User: The target is a poly(3-hydroxyalkanoate) depolymerase from Chitinophaga, possibly just one domain of it.

Target sequence: MIRELPVIKCLVFMTTTEIFRLLVINLSEIIPYAGDKEIDRSDMLSPLGADSIGRAILIEKTLEDLHLNVPRPEFHSATNLGELADLFYERYTATHTITVT

Starting minibinder, 94 residues: SMMKTKEEWLERLKRVARELREKGFDDLKDIVGHVFYLLFRGILTEQDVEDWLEYLRGKLASDDPSMTEEYRENIRGIIELYERLLEDMRRRRQ

The predicted pose of the binder on its target:
Amino acid sequence: MIRELPVIKCLVFMTTTEIFRLLVINLSEIIPYAGDKEIDRSDMLSPLGADSIGRAILIEKTLEDLHLNVPRPEFHSATNLGELADLFYERYTATHTITVT
Amino acid sequence: SMMKTKEEWLERLKRVARELREKGFDDLKDIVGHVFYLLFRGILTEQDVEDWLEYLRGKLASDDPSMTEEYRENIRGIIELYERLLEDMRRRRQ
């Protein structure tokens, strides 16, 4: 009989780059973009059309995707997508155990 | 004082966020907008409100010289608003 492995082994390998890509996907679902605009880490949340509602949707959807239950004010200081990705990475790694096998 | 309904709270939060935007306090507008969104979606918890109160009270207690008195007064206003919201949420839990 195969024993179940802890889910923790499978869930802990999100990198900051993967979290950034997730943020870009979630942002793209909230606001339309011109077809040739590239989104990078330095893009300001304000100029991307993320008003208060859009910003809240982005944060809550990303929390849901990463299965995070952390105080929302921890994300308030982010002014660009890179900073937001870094904050999510910090909380993601602090919340999830990294297991080396 | 009288307990507000969910719809009355949504209108109050929307008006406060608009006023903060018009004053140029975009960061405070974003705080109020986030709680409005959670309430609108029916997922706002008492812990969410308590977490924002801790943040706002901490910010008010700081010695940040860049904060104007007008900015501090608006933080106090949001704290009072959220204290009433939390009180109403606790009563509704009964």
């Amino acid at each position: 009989m195969i024993r179940e492995l802890p889910v923790i082994k499978c869930l802990v390998f999100m990198t900051t780059t993967e979290i950034f890509r997730l943020l870009v996907i979630n942002l793209s679902e909230i606001i339309p973009y011109a077809g040739d605009k590239e989104i990078d880490r330095s893009d300001m949340l304000s100029p991307l059309g993320a008003d208060s509602i859009g910003r809240a949707i982005l944060i809550e959807k990303t929390l849901e995707d990463l299965h995070l239950n952390v105080p929302r004010p921890e994300f308030h200081s982010a002014t660009n997508l890179g900073e937001l990705a870094d904050l999510f990475y910090e909380r993601y790694t602090a919340t999830h155990t990294i297991t080396v096998t | 004082s009288m307990m507000k309904t969910k719809e009355e709270w949504l209108e109050r939060l929307k008006r406060v966020a608009r006023e903060l935007r018009e004053k140029g306090f975009d960061d405070l507008k974003d705080i109020v907008g986030h709680v409005f969104y959670l309430l609108f979606r029916g997922i706002l918890t008492e812990q969410d409100v308590e977490d924002w109160l801790e943040y706002l009270r901490g910010k008010l207690a700081s010695d940040d010289p860049s904060m104007t008195e007008e900015y501090r007064e608006n933080i106090r206003g949001i704290i009072e608003l959220y204290e009433r919201l939390l009180e109403d949420m606790r009563r509704r839990r009964q």

Where is the site?

Expert: It is mostly helical, spanning target S52 to E64 and P71 to H76, and faces the binder's second and third helices. All structures and binding effects here are computed predictions, not measurements.

User: The first mutant changes H to D at position 34, F to W at position 36 and E to K at position 50. In binder helix 2, H34 touches target A56, I59 and R72 and hydrogen-bonds to E60, while F36 touches target I53. Binder E50, in helix 3, has no steady contact. True or false: this costs binding.

Expert: False; predicted binding improves, and this becomes the template, the design that subsequent mutations build on. Binder D34 touches target A56 and forms a salt bridge with R72, W36 stays on target I53, and K50 remains unengaged. Binder L38 moves from target E60 to R72, and binder I43 takes up E60. A smaller residue may suit position 34, but no mutation can be credited alone.

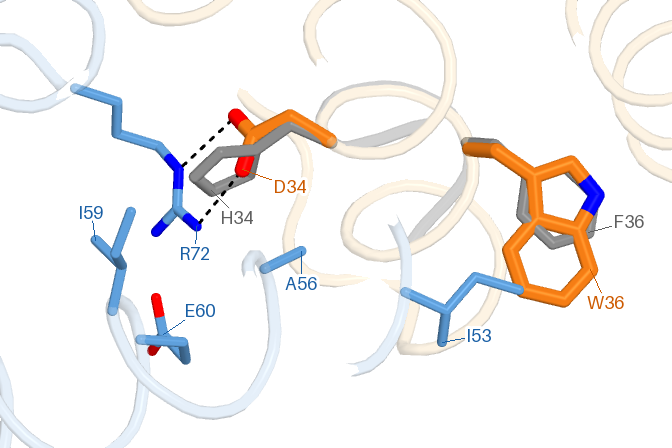
H to D at position 34 and F to W at position 36, old side chains gray and new orange, with target I53, E60 and R72 in blue. Only one of the repeated predictions is pictured each time, with dashes for its possible hydrogen bonds; the description keeps to bonds found in a majority of the models.

User: Binder Y55, in helix 3, rests on target P73 and H76. Where does Y to R at position 55 stand against the template?

Expert: Far behind in predicted binding, with no reliable pose. A flexible, charged chain probably replaces an aromatic face poorly against those two rings.

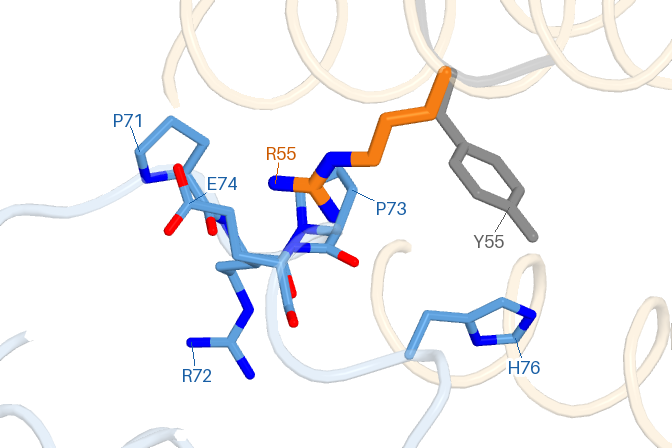
Y to R at position 55, laid onto the template's pose near target P73 and H76.

User: Binder D51, also in helix 3, touches target P71 and P73. Does D to F at position 51, with Y to L at position 55, weaken the interaction?

Expert: Yes, the modelled interaction is much weaker, and the binder cannot be placed with confidence. Losing the carboxylate, the tyrosine ring or both could be responsible.

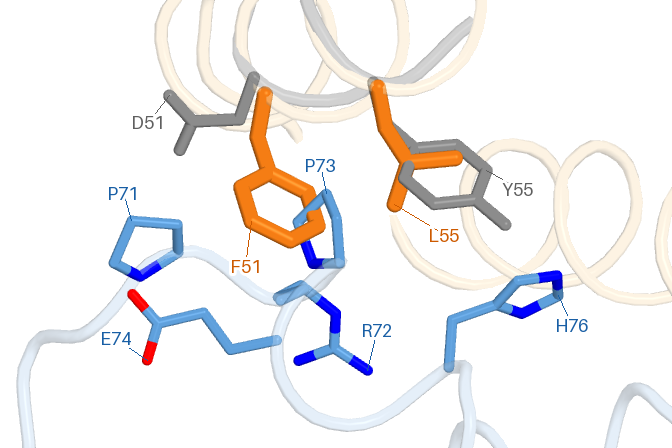
D to F at position 51 and Y to L at position 55, overlaid on the template's pose by target P71, P73 and H76.

User: Binder G33 grazes target S52 and A56, and binder D48 grazes target R72. True or false: G to A at position 33, with D to N at position 48, costs binding.

Expert: False; the predicted gain is large, and this becomes the template. Binder A33 and K29 now sit against target S52, binder D30 leaves target R55, and N48 remains marginal. Alanine may steady helix 2 and fill a small gap, though its effect is not separated from the asparagine's.

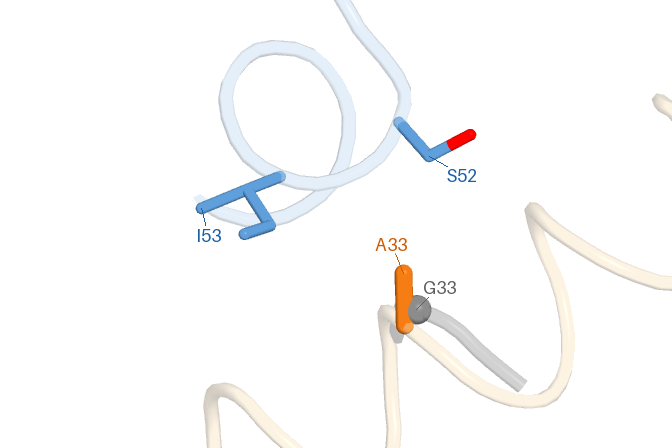
G to A at position 33, with target S52 and I53.

User: Binder D30 hydrogen-bonds to target S52, and binder loop residue I43 touches target E60. Where does D to S at position 30, with I to M at position 43, stand?

Expert: Behind the template in computed binding. Both new residues keep those interactions, so the contacts do not explain the loss.

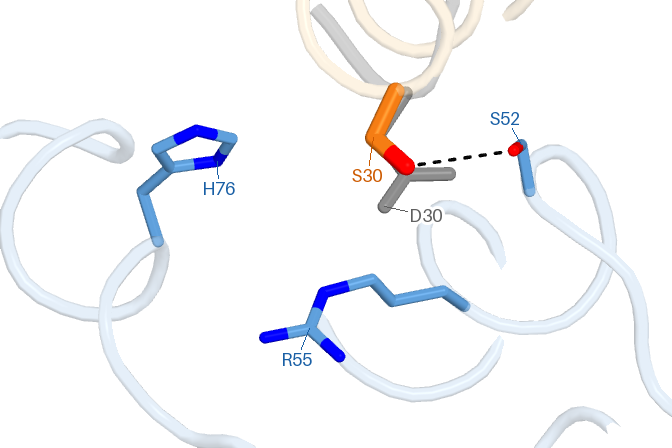
D to S at position 30, with target S52, R55 and H76.

User: Does D to T at position 51 alone, where the aspartate meets target P71 and P73, weaken the interaction?

Expert: Yes, it is predicted to weaken greatly, and no dependable pose emerges. Threonine removes the charge, and its branching near the backbone suits helices poorly; either might matter.

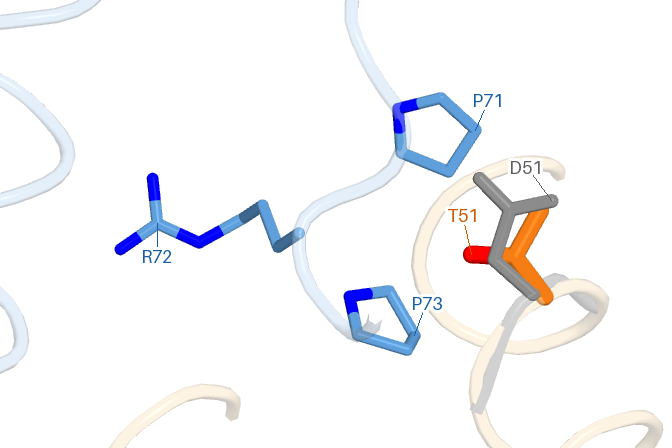
D to T at position 51, with target P71, R72 and P73.

User: Binder W52, in helix 3, lies against target P73 and H76. True or false: W to E at position 52 costs binding.

Expert: True, much of the predicted binding is lost. Binder E52 still touches target P73 and hydrogen-bonds to H76. Binder K29 gains a hydrogen bond to target S52, and binder D34 trades packing against target R72 for a salt bridge with R55. These polar links apparently cannot replace tryptophan's broad surface.

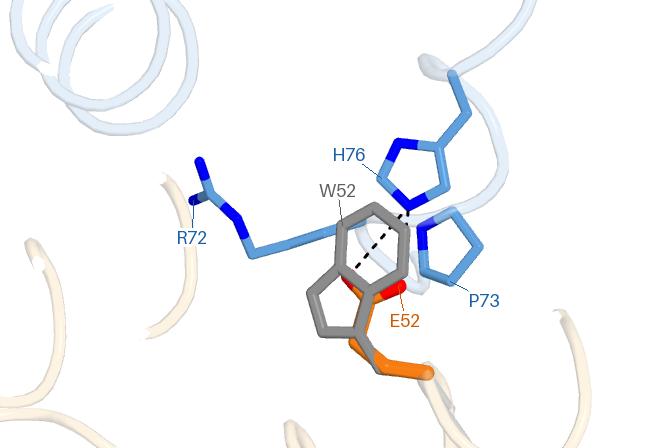
W to E at position 52, with target R72, P73 and H76.

User: Binder K29, in helix 2, touches target S52. Where does K to D at position 29 stand?

Expert: Ahead in predicted binding, making it the new template. Binder D29 takes over the hydrogen bond to target S52 from binder D30, which now forms a salt bridge with target R55. Swapping a positive charge for a negative one plausibly suits that arginine's surroundings.

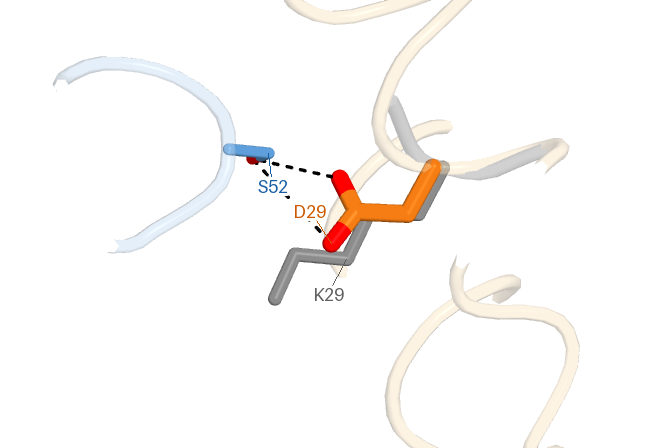
K to D at position 29, with target S52.

User: Binder Y37 covers target A56, I57 and E60, binder R41 pairs with target E64, and binder W52 touches target R72, P73 and H76. Do Y to D at position 37, R to K at position 41 and W to F at position 52 weaken the interaction?

Expert: Yes, severely, in the prediction. Binder D37 gains a salt bridge with target R72 but sits near the like charge of E60. K41 loses the bridge to target E64, and binder F52 and Y55 both lose target H76. Repulsion and reduced aromatic surface may both contribute.

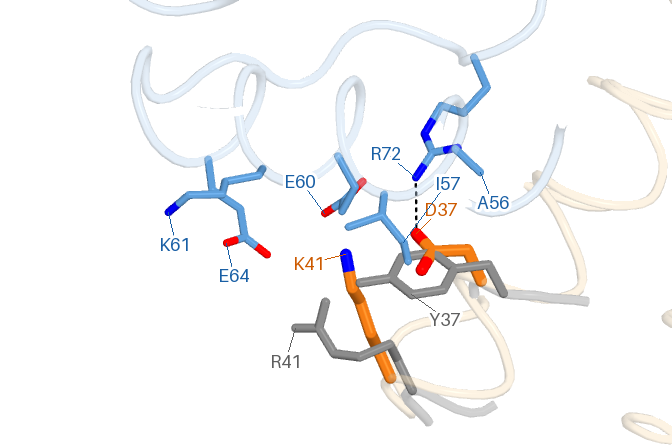
Y to D at position 37 and R to K at position 41, with target I57, E60, E64 and R72.

User: True or false: Y to N at position 55, replacing the ring against target P73 and H76, costs binding.

Expert: True, the computed loss is large. The pose shifts, N55 finds no lasting contact, and binder W52 loses target R72. Asparagine is probably too small and polar to stand in for the ring.

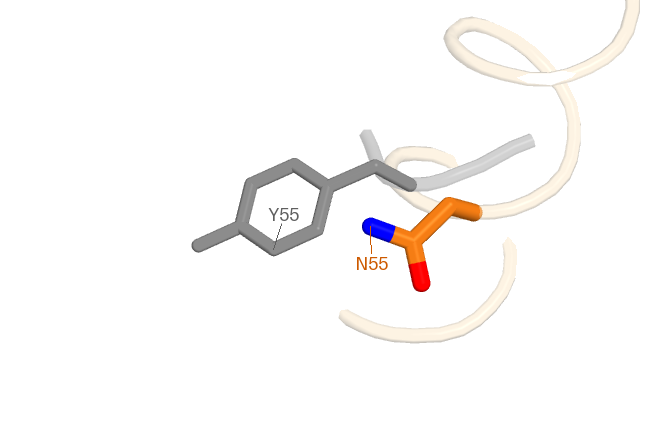
Y to N at position 55, with the old binder laid onto the new pose.

User: Binder D30 has its salt bridge to target R55. Where does D to N at position 30 stand?

Expert: About level in predicted binding, so the template stays. N30 still lies against target R55 without the bridge, suggesting that this charge is dispensable.

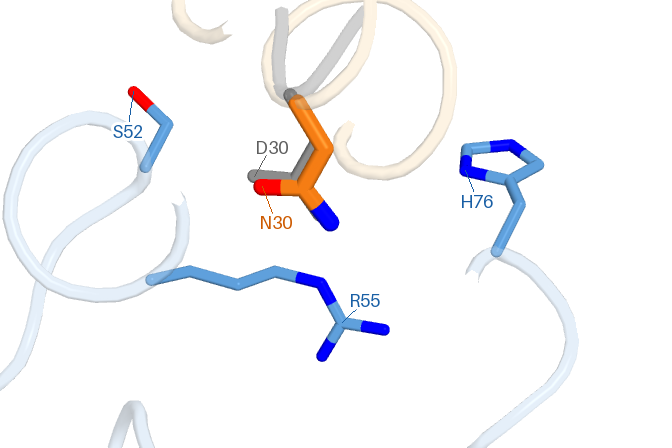
D to N at position 30, with target S52, R55 and H76.

User: Binder D29 hydrogen-bonds to target S52, I31 touches target H76, and D34 pairs with target R72. Do D to T at position 29, I to Q at position 31 and D to E at position 34 weaken the interaction?

Expert: Yes, expected binding falls sharply. T29 and Q31 hardly reach their partners, although E34 keeps the salt bridge and binder D30 regains its bond to target S52. The loosened contacts or the added length at position 34 could be responsible.

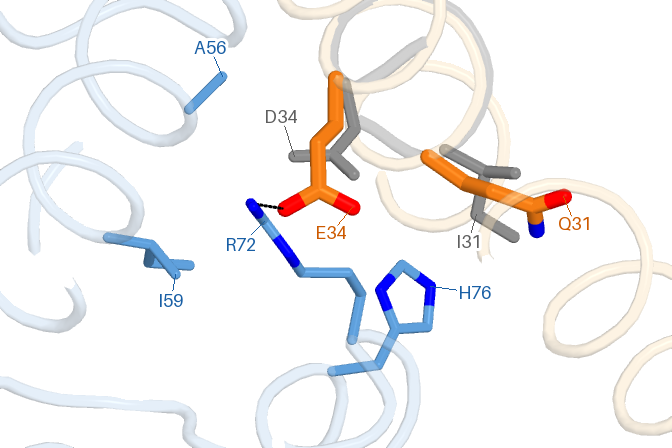
D to E at position 34 and I to Q at position 31, with target A56, R72 and H76.

User: Binder L38, in helix 2, leans on target R72. True or false: L to E at position 38 costs binding.

Expert: True, predicted binding drops. E38 forms a salt bridge with target R72 but also approaches target E60, whose repulsion may outweigh the new pairing.

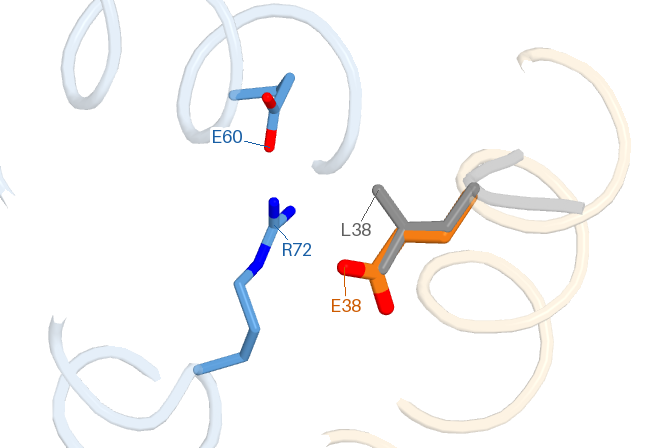
L to E at position 38, with target E60 and R72.

User: Binder D34 pairs with target R72, and W36 covers target I53. Where does D to S at position 34, with W to F at position 36, stand?

Expert: Roughly level in modelled binding, leaving the template unchanged. S34 only brushes target A56 and R72, while F36 keeps target I53. Binder L38 moves from target R72 to E60, which binder I43 leaves. Either aromatic ring seems adequate at position 36.

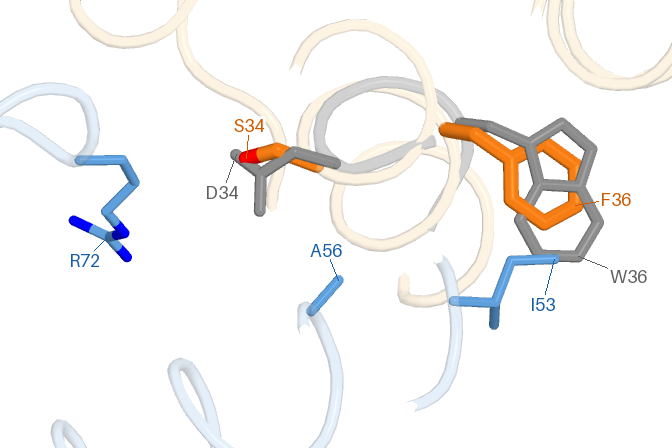
D to S at position 34 and W to F at position 36, with target I53, A56 and R72.

User: Binder D27 skims target H76, and Y55 rests on target P73 and H76. Does D to E at position 27, with Y to F at position 55, weaken the interaction?

Expert: No, the predicted interaction is essentially unaffected, and the template stays. E27 remains peripheral and F55 keeps both contacts, suggesting that the ring matters more than its hydroxyl.

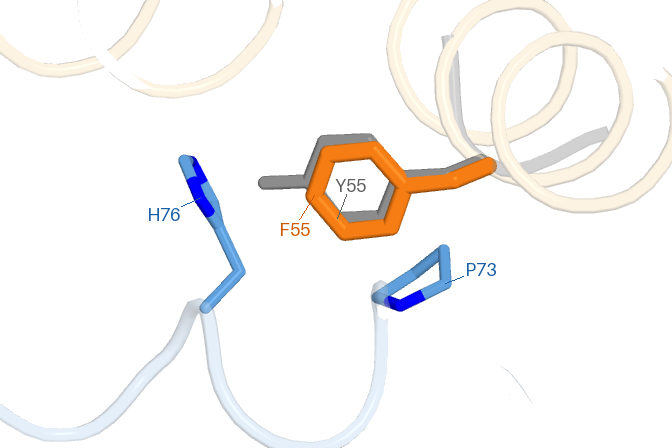
Y to F at position 55, with target P73 and H76.

User: Binder I31 meets target H76, and D51 meets target P71 and P73. True or false: I to V at position 31, with D to L at position 51, costs binding.

Expert: True, a large loss is predicted. V31 scarcely reaches target H76, and L51 keeps only target P71. Thinner coverage of this patch or the missing carboxylate may explain it.

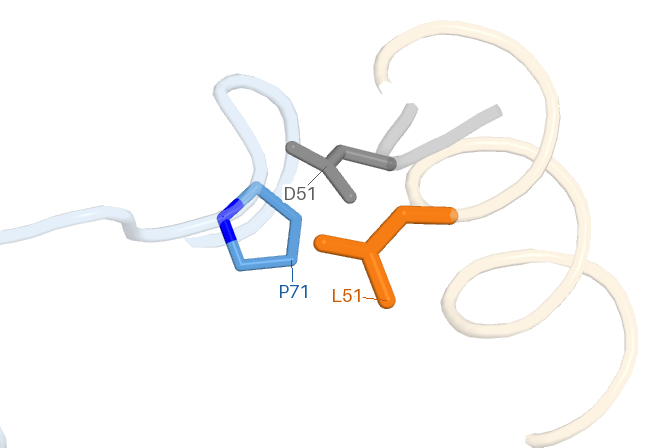
D to L at position 51 by target P71, with the old binder laid onto the new pose.

User: Where does D to S at position 34 stand alone, replacing the partner of target R72?

Expert: About level in computed binding, so the template is kept. The salt bridge disappears, and binder L38 again replaces I43 against target E60. The bridge seems unnecessary, so the first mutant's gain may owe more to removing histidine or to its other mutations.

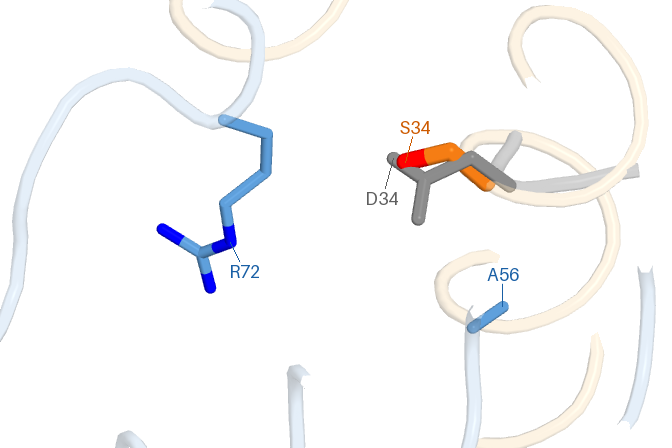
D to S at position 34, with target A56 and R72.

User: Binder D30 pairs with target R55, D51 touches target P71 and P73, and Y55 touches target P73 and H76. Do D to H at position 30, D to E at position 51 and Y to W at position 55 weaken the interaction?

Expert: No, predicted binding is about the same, and the template stays. H30 touches target S52 and R55 without a salt bridge, while E51 and W55 preserve the earlier contacts. Keeping an acid and an aromatic ring probably maintains that patch.

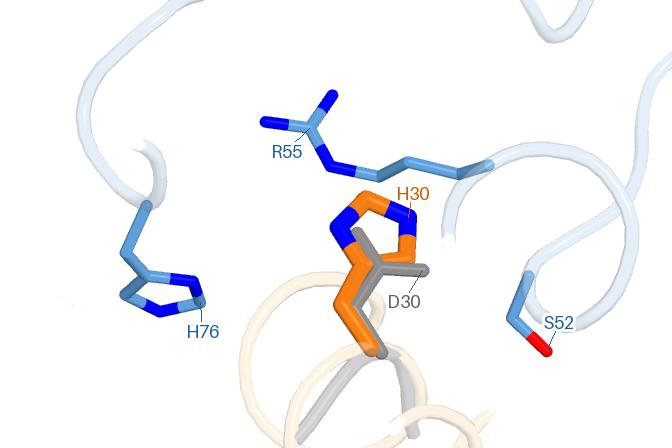
D to H at position 30, with target S52, R55 and H76.

User: Which design is best overall?

Expert: The current template, with a confident modelled interface and far better predicted binding than the start. It carries K to D at position 29, G to A at position 33, H to D at position 34, F to W at position 36, D to N at position 48 and E to K at position 50.

Its sequence: SMMKTKEEWLERLKRVARELREKGFDDLDDIVADVWYLLFRGILTEQNVKDWLEYLRGKLASDDPSMTEEYRENIRGIIELYERLLEDMRRRRQ

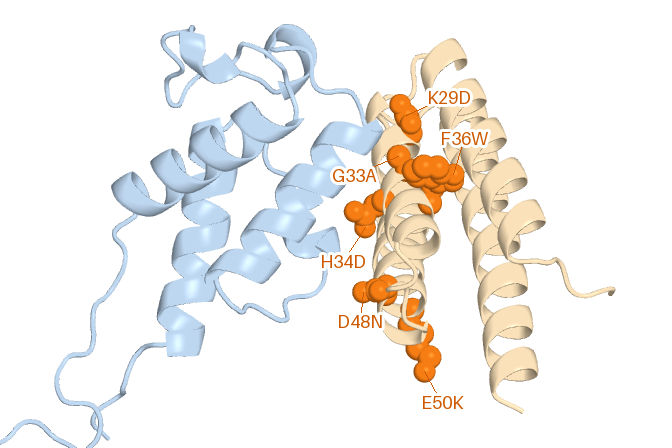
The final complex, with the target pale blue, the binder pale orange and side chains that differ from the start as orange spheres.

User: What does this target want from a binder?

Expert: Against target P71, P73 and H76, the predictions favor an acid at binder position 51, tryptophan at 52 and an aromatic ring at 55. Near target S52 they favor binder D29 and A33, although alanine's gain comes only in company with N48.

The favored design also places binder I31 on target H76, an aromatic at position 36 on target I53, Y37 across target A56, I57 and E60, L38 on target R72, and R41 opposite target E64. Of these, only position 38 is tested alone. Binder positions 30 and 34 can each give up a salt bridge at little predicted cost.

The predictions discourage trading the aromatics at binder positions 52 and 55 for polar, nonaromatic chains, removing the acid at 51, and placing acids beside target E60, even when they can pair with target R72.